Side-chain changes in a minibinder against the acetolactate synthase small subunit

The target, the acetolactate synthase small subunit: MSNGTPTHTLSVLVEDKPGVLARVSSLFSRRGFNIQSLAVGATEQKDMSRMTIVVSVEDSPLEQITKQLNKLINVIKIVEQEEDNSVSRELALIKVRADATTRGQIIEAVNLFRAKVVDVSTESLTIEATGTPEKLEALLRVLEPYGIREIAQSGVVSVSRGPRGIGAAK

The starting minibinder, 83 residues long: SAEREARAERFRDVFEEGMVRIASRERELGLRLPMKELFPRLLPLAKRHSRGEDGLEDRARALFAEYERRVEEAAREAERRRQ

Computed backbone of the complex, before any changes:
């Protein structure tokens, strides 16, 4: 049986105070959970930050972590983002090996994925891509045979669909 | 032109959807086939389609379907060898 540990996406709204990120991450670290993706950024509200955390964990331990996160003084709101009711995106910068014989094919693939070449050298191309995790996985699958030299990903950001924001009551 | 742009966008949709489906299926089944069986056959279709040739969206879908069947057959063969 392959490892089928589910992944969960959490949006965590926090007050932007010193040490908040460290406190949030410590809860995951102390439990030995593998954070697969972490993105943190400002919001439309002054002095608030939003974290998107993707973690591999079973449902019961997730409830425990969520309860403990809610007890942190600077955590305002936690929402689990459901796949069917959220929009999720990530940015990737991908450096791929390229030479005179392969560069054209790579550029054509990049264009078909609606990605962009953002740097060109005699031995490589750097690709900027944004999209769902599934789109980025597919792009990497196409680029892999050419030789991926490095990948830098921003982490997933996720919001719920519909008109309500994370900070809305109830 | 607007028509030419719209045609190019439709092909990009077919291409992206097909590649996403293939990557997902390979992940589910725990194996990957060489991309040389698929990708070099797809790229010329994109160019011919942008020039106005008909039927190439359906041909691209057929190539993705053929590749998916090969992935599934390879997975069944791998499972039989494990037994």
């Amino acid at each position: 049986m392959s490892n089928g540990t589910p992944t969960h996406t959490l949006s965590v709204l926090v007050e932007d105070k010193p040490g908040v990120l460290a406190r949030v991450s410590s809860l995951f670290s102390r439990r030995g959970f593998n954070i697969q993706s972490l993105a943190v950024g400002a919001t439309e509200q002054k002095d608030m930050s939003r974290m998107t955390i993707v973690v591999s964990v079973e449902d019961s331990p997730l409830e425990q972590i969520t309860k403990q996160l809610n007890k942190l003084i600077n955590v305002i709101k936690i929402v689990e983002q459901e796949e069917d009711n959220s929009v999720s995106r990530e940015l990737a910068l991908i450096k791929v090996r390229a030479d005179a014989t392969t560069r054209g094919q790579i550029i054509e693939a990049v264009n078909l994925f609606r990605a962009k070449v953002v740097d060109v050298s005699t031995e490589s191309l750097t690709i900027e891509a944004t999209g769902t995790p599934e789109k980025l996985e597919a792009l990497l699958r196409v680029l892999e045979p050419y030789g991926i030299r490095e990948i830098a990903q921003s982490g997933v950001v996720s919001v719920s669909r519909g008109p309500r924001g994370i900070g809305a009551a109830k | 032109s607007a028509e030419r742009e719209a045609r190019a966008e439709r092909f990009r949709d077919v291409f992206e959807e097909g590649m996403v489906r293939i990557a997902s299926r390979e992940r589910e089944l725990g194996l990957r086939l060489p991309m040389k069986e698929l990708f070099p056959r797809l790229l010329p279709l994109a160019k011919r389609h942008s020039r106005g040739e008909d039927g190439l969206e359906d041909r691209a879908r057929a190539l993705f379907a053929e590749y998916e069947r090969r992935v599934e057959e390879a997975a069944r063969e791998a499972e039989r060898r494990r037994q």

The site lay on two helical stretches of the target. Its hydrophobic centre included Ala109, Leu112, Phe113, Ala138 and Val142, bordered by Arg114, Arg141 and several glutamates. The binder laid Phe15 and Met19 from its first helix and Phe39 from its second against that centre, while its charged side chains met the border.

All structures and outcomes here are computer predictions, with binding judged from the modelled interface and nothing measured. Each candidate was made from the best design so far and compared with it. Changes always refer to the binder, and residues numbered above 100 always belong to the target.

The first candidate, E16L/A23L, had far weaker predicted binding. In the first helix, the binder's Glu16 had formed a salt bridge with target Arg114, and Ala23 had rested against Ala138. The leucines removed a charge and added bulk, but no reliable bound structure emerged to show which mattered.

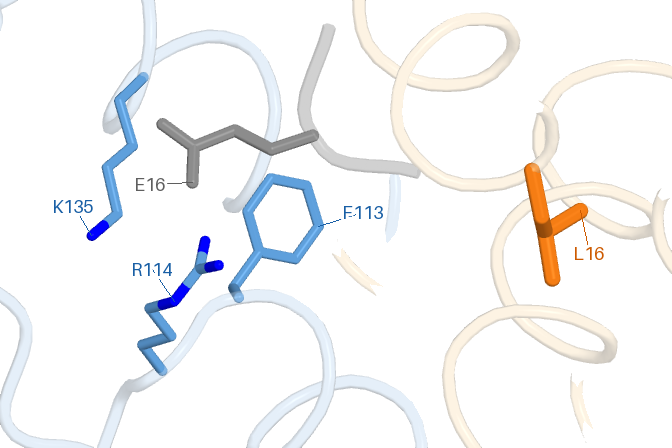
E16L laid onto the earlier pose, with the old side chain gray, the new one orange and target Phe113, Arg114 and Lys135 blue. Each close-up shows one of several predicted models, with close polar atoms joined by dashes; the discussion ignores those that don't recur across predictions.

With E16K/A23V/E26Q, predicted affinity decreased. The binder's Lys16 put a positive charge beside target Arg114, and Gln26 made a hydrogen bond to Arg141 where glutamate had made a salt bridge. Val23 reached beyond Ala138 to Glu134 and Glu137. Poorer charge pairing may have outweighed that extra packing.

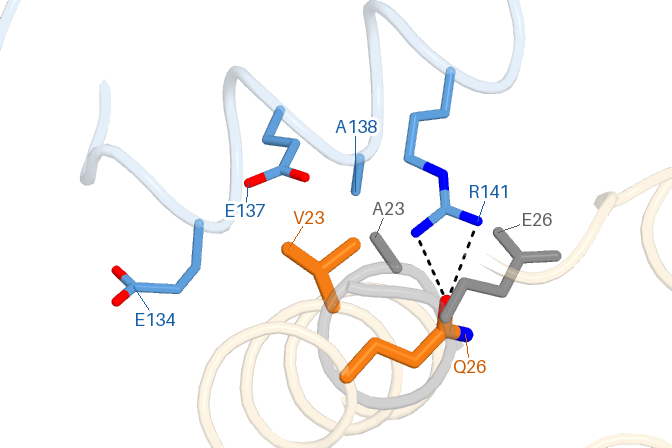
A23V and E26Q beside target Glu134, Glu137, Ala138 and Arg141.

R12N/D13E/E16W was predicted to impair binding severely. The binder's Arg12 had hydrogen-bonded to the backbone of target Asn111 and lain against Leu112 and Arg114, while Asp13 and Glu16 had paired with Arg114. The candidate could not be placed with confidence, so its new contacts were unknown.

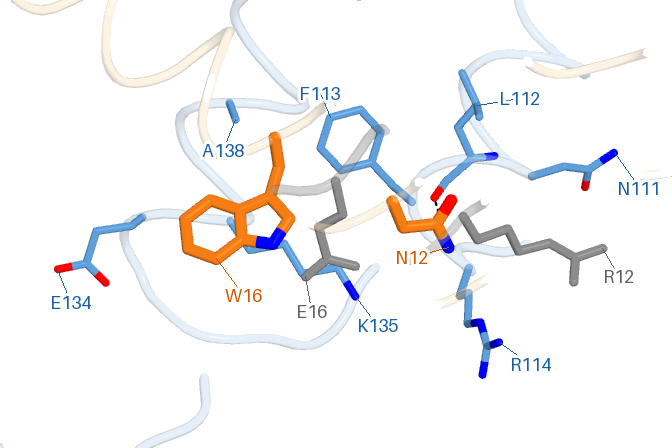
E16W and R12N with target residues including Asn111, Leu112, Phe113 and Arg114.

Predicted binding was greatly reduced by D13N/R32E/A46E. Asn13 kept only a hydrogen bond to target Arg114. In the binder's loop, replacing Arg32 removed a salt bridge to Glu144 and most of the contact with Arg141, and neighbouring Leu33 lost its backbone hydrogen bond to Arg141. Glu46, like the alanine before it, only grazed Leu112. The lost polar contacts seemed the likeliest cause.

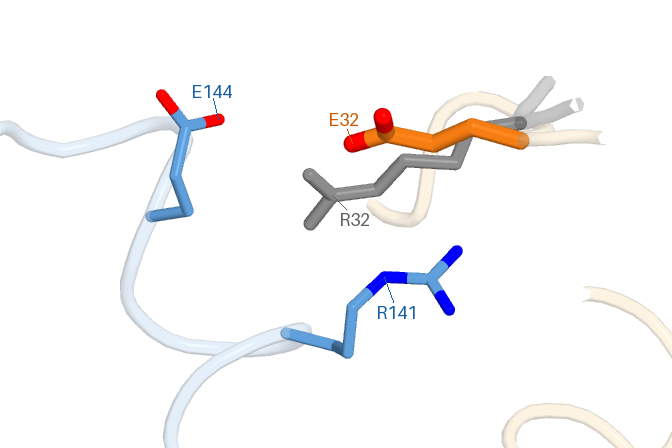
R32E beside target Arg141 and Glu144.

E9D/V20F/R32Q was expected to reduce affinity. Asp9 preserved the contacts with target Arg114, but Phe20 found no stable partner where valine had touched Glu134. Gln32 exchanged the Glu144 salt bridge for a hydrogen bond to Glu137. The binder's Met19 also left Phe113 and Ala23 left Ala138, suggesting that the first helix sat less snugly.

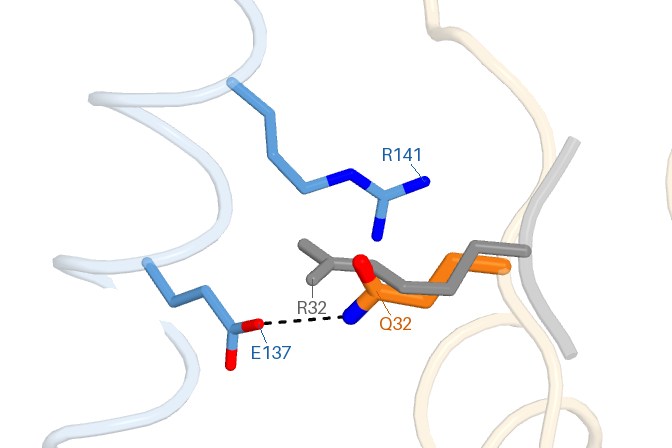
R32Q near target Glu137 and Arg141, with the old binder laid onto the new pose.

For F11M/V20E/R27H, predicted affinity decreased sharply. Met11 hardly reached target Leu112, against which the phenylalanine ring had rested. Glu20 lost the contact with Glu134, and His27 lost arginine's salt bridge to Glu137. Adding an acid and removing a base plausibly suited this acidic edge of the target poorly.

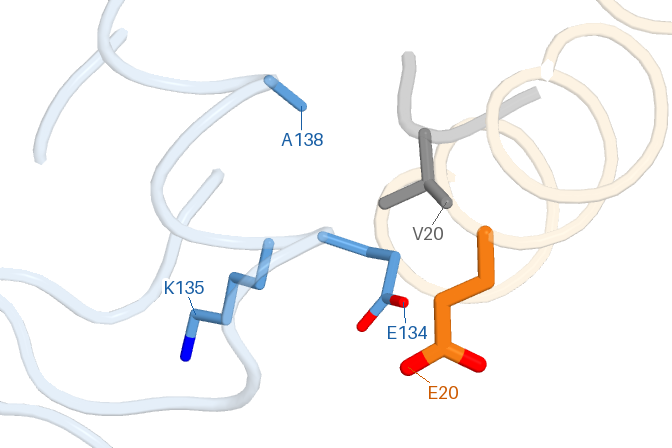
V20E with target Glu134, Lys135 and Ala138.

R12T/M19L/Y67E made predicted binding much weaker. Besides removing Arg12, it replaced the flexible Met19, which had fitted against target Phe113 and Val142, with a branched side chain. Tyr67, in the binder's third helix, had only brushed Arg141. Without a trustworthy model of the complex, the loss could not be traced to any one change.

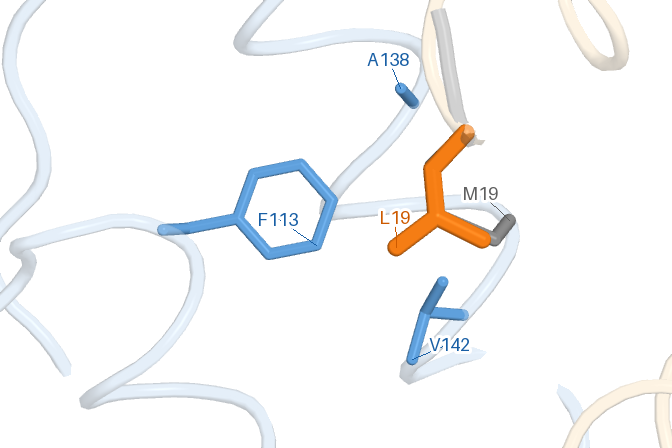
M19L with target Phe113, Ala138 and Val142.

A large decrease in predicted affinity followed R12V/E16V/E26D. Valine side chains could not reproduce the polar contacts of the binder's Arg12 and Glu16 with target Asn111 and Arg114. Aspartate kept the charge at position 26 but offered less reach toward Arg141. These were only possible explanations, because the bound arrangement was uncertain.

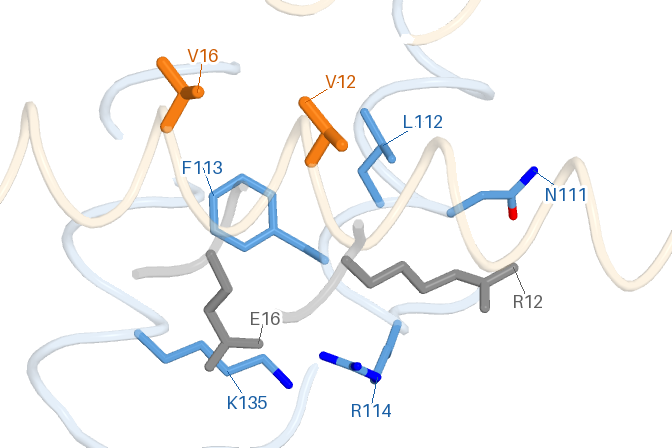
R12V and E16V laid onto the earlier pose, near target Asn111, Leu112, Phe113, Arg114 and Lys135.

E9D/F39L/K47R was predicted to improve binding. Asp9 held target Arg114 as glutamate had. In the second helix, Leu39 met Tyr146 where phenylalanine had met Ala109 and Val142, and Arg47 formed a salt bridge with Glu108 where lysine had made no lasting contact. The new charge pair, the repacking or both may have helped. All three changes were carried forward into the best design so far.

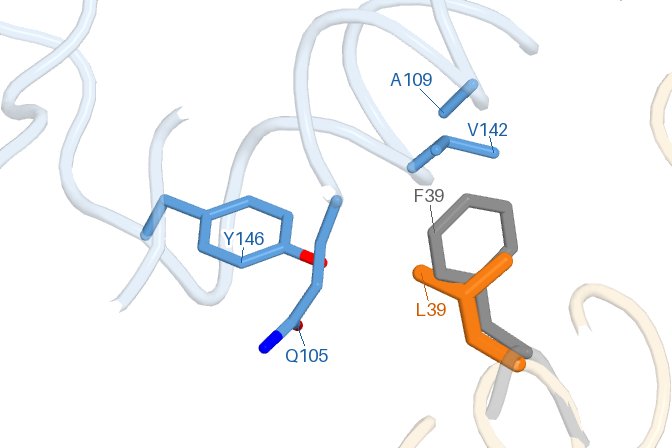
F39L among target Gln105, Ala109, Val142 and Tyr146.

With V14I/A23V, predicted affinity increased. The binder's Ala23 had by now been touching target Glu137 and Ala138, and valine extended this to Arg141. Phe15 gained contacts with Ala109 and Val142, and Lys36 with Pro145. Position 14 had no steady target contact before or after, though isoleucine could have acted within the binder. Closer packing was a reasonable explanation, and both changes were kept.

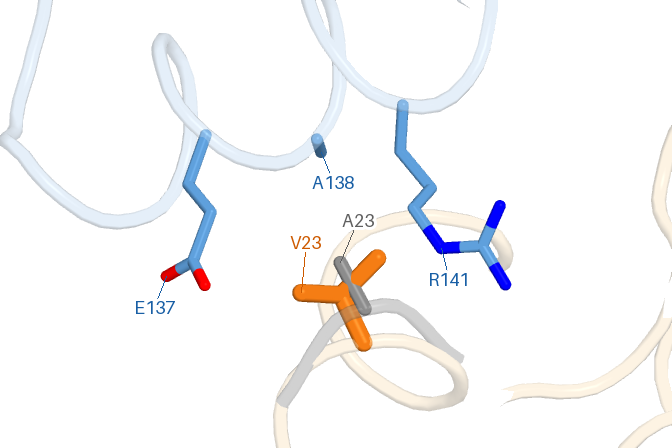
A23V beside target Glu137, Ala138 and Arg141.

E16R/R32Q/L43H was expected to reduce affinity greatly. Arg16 still lay against target Phe113 and Lys135 but could not pair with Arg114, and Gln32 gave up the salt bridge to Glu144. His43 kept leucine's contact with Glu108 but not with Gln105. As with lysine earlier, a positive charge at binder position 16 may have been unwelcome among basic neighbours.

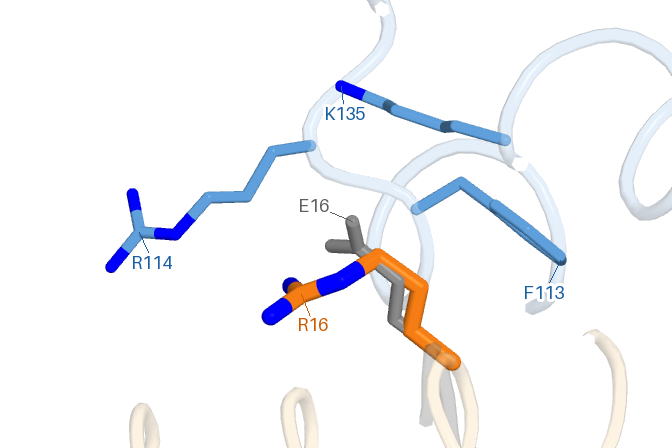
E16R with target Phe113, Arg114 and Lys135.

Predicted binding was far weaker for E26R/L39F/L43M. Arg26 abolished the salt bridge to target Arg141, and Met43 lost touch with Gln105. Phe39 gained Leu112 and Phe113 but left Tyr146, while the binder's Phe15 withdrew from Ala109 and Val142. Reversing the charge opposite Arg141 was a likely contributor.

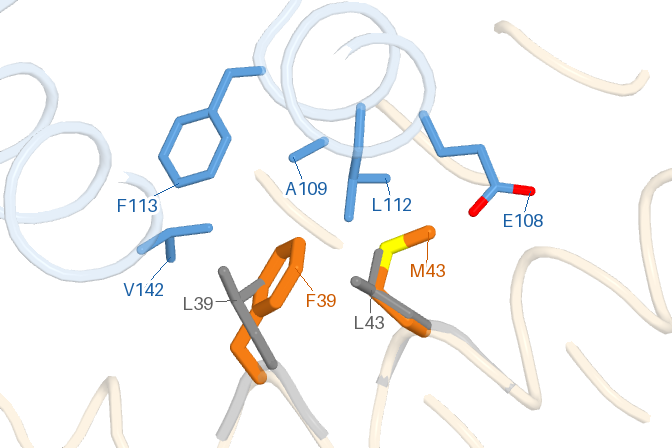
L39F and L43M near target Glu108, Ala109, Leu112, Phe113 and Val142, with the old binder laid onto the new pose.

R27E/L39F reduced predicted binding. Glu27 lost the salt bridge to target Glu137 and merely skimmed the target's Met1. Phe39 touched Gln105, Ala109 and Val142 but again missed Tyr146. Both returns to phenylalanine had come with a charge reversal, so neither isolated the effect of the ring.

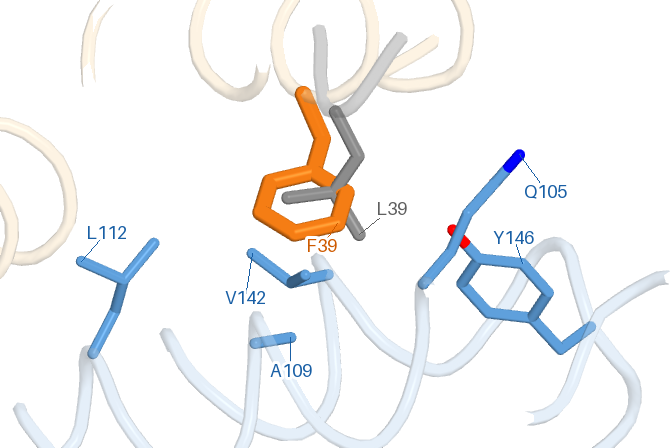
L39F among target Gln105, Ala109, Leu112, Val142 and Tyr146.

Predicted affinity decreased with D9M/E26I/R32Q. Met9 kept the backbone hydrogen bond to target Arg114, which needs no particular side chain, but lost the salt bridge. Ile26 scarcely met Arg141, and Gln32 had no stable partner. Each change had neutralized a charged binder residue, which pointed to the value of charge pairing around the border.

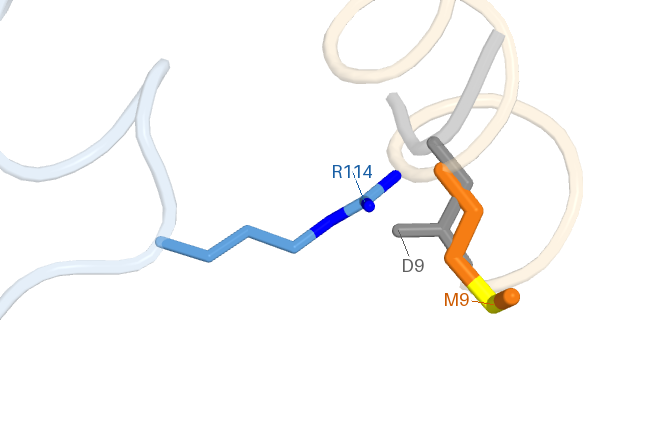
D9M beside target Arg114.

D9E/E16A/M35P was predicted to impair binding. Glu9 behaved like aspartate, whereas Ala16 retained only the contact with target Phe113. Pro35 largely lost methionine's packing against Arg141. Proline also lacks a backbone amide hydrogen and restricts the chain, so it may have disturbed the binder's second helix.

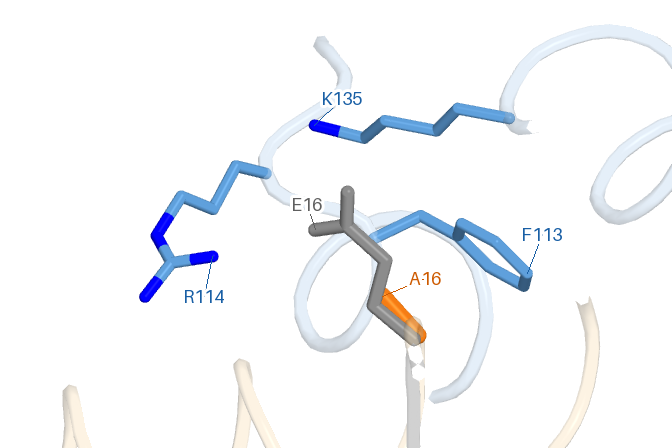
E16A with target Phe113, Arg114 and Lys135.

E16Q/L43I gave weaker predicted binding. Gln16 stayed on target Phe113 and gained a hydrogen bond to the Leu112 backbone, but lost Arg114 and Lys135. Ile43 touched the same residues as leucine, Gln105 and Glu108, and the binder's Phe15 lost Ala109 and Val142. The contacts did not settle which change was responsible.

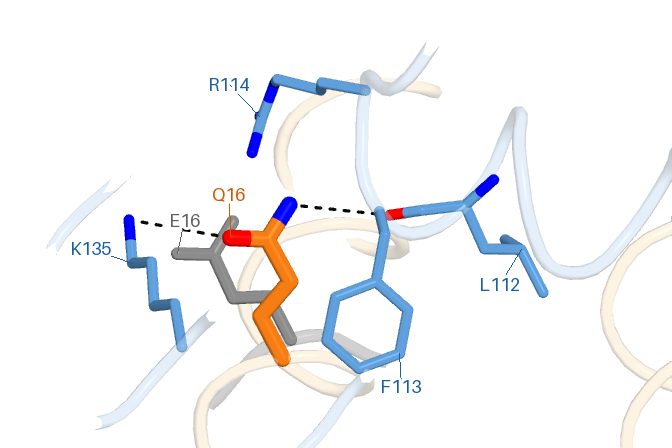
E16Q with target Leu112, Phe113, Arg114 and Lys135.

For D13K/E26R/M35Q, predicted binding was strongly reduced. Lys13 and Arg26 put positive charges where acids had paired with target Arg114 and Arg141, and the binder's Asp9 lost its salt bridge too. Gln35 still lay against Arg141 and added a hydrogen bond to its backbone, apparently too little to compensate.

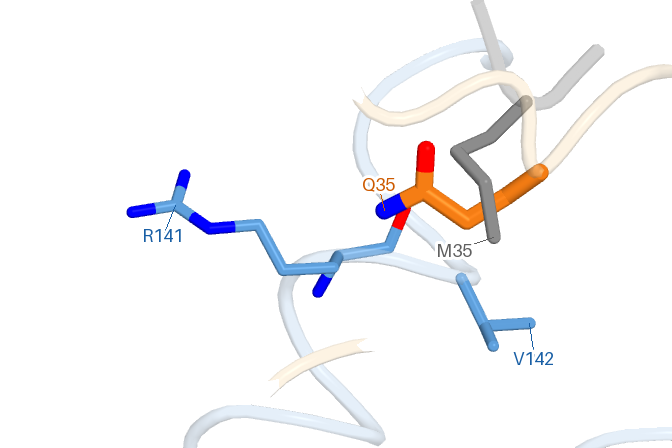
M35Q beside target Arg141 and Val142.

E16T/P40L/S50A was expected to enhance affinity. Thr16 gave up the salt bridge to target Arg114 but hydrogen-bonded to the Leu112 backbone and, unlike glutamine, stayed against both Phe113 and Lys135. Leu40 reached Gln105, which proline had not, while the binder's Met35 gained Val142 and Lys36 gained Tyr146. Ala50, like serine, made no steady target contact. Leucine and alanine both favor helices and may have steadied the second one, so threonine could not take sole credit. All three changes were kept, although Phe15 lost Ala109 and Val142.

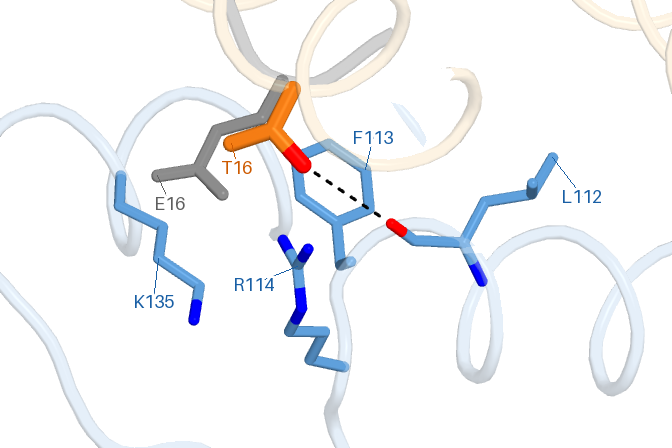
E16T with target Leu112, Phe113, Arg114 and Lys135.

That candidate was the best overall. It carried E9D/V14I/E16T/A23V/F39L/P40L/K47R/S50A, its interface was modelled with confidence, and its predicted binding was far stronger than that of the starting design.

The final sequence: SAEREARADRFRDIFTEGMVRIVSRERELGLRLPMKELLLRLLPLARRHARGEDGLEDRARALFAEYERRVEEAAREAERRRQ

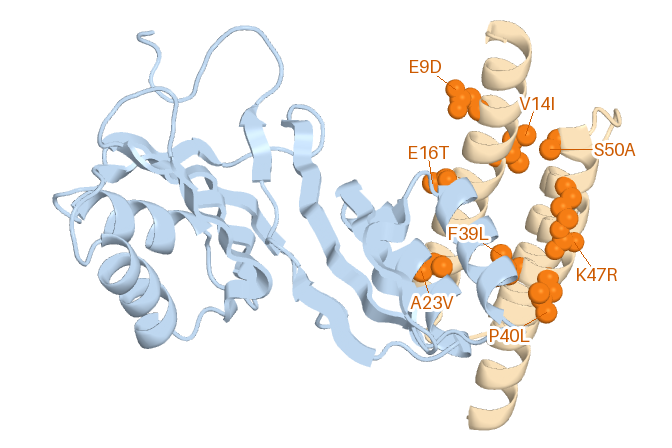
The whole final complex, with the target pale blue, the binder pale orange and side chains that differ from the start as orange spheres.

Taken together, the predictions favored a hydrophobic core ringed by complementary charges. In the core, the binder's Phe11, Phe15 and Met19 covered target Leu112, Phe113 and Val142. Modest aliphatic side chains completed it, with valines at 20 and 23 along the helix bearing Glu134 and Ala138, Met35 against Arg141 and Val142, Leu39 reaching Tyr146, and leucines at 40 and 43 near Gln105. At the border, the predictions favored acids at binder positions 9 and 13 for Arg114 and at 26 for Arg141, which also bonded to the backbone of Leu33. Arginines at 27, 32 and 47 matched Glu137, Glu144 and Glu108, respectively. Position 16 did not require a charge, and accommodated a small polar threonine that both packed and hydrogen-bonded.

The predictions disfavored candidates that placed positive charges at binder positions 13, 16 or 26, removed the arginines at 12, 27 or 32, put an aromatic or acidic residue at 20, or introduced proline at 35. Because every candidate combined changes, these preferences remained inferences about the individual positions.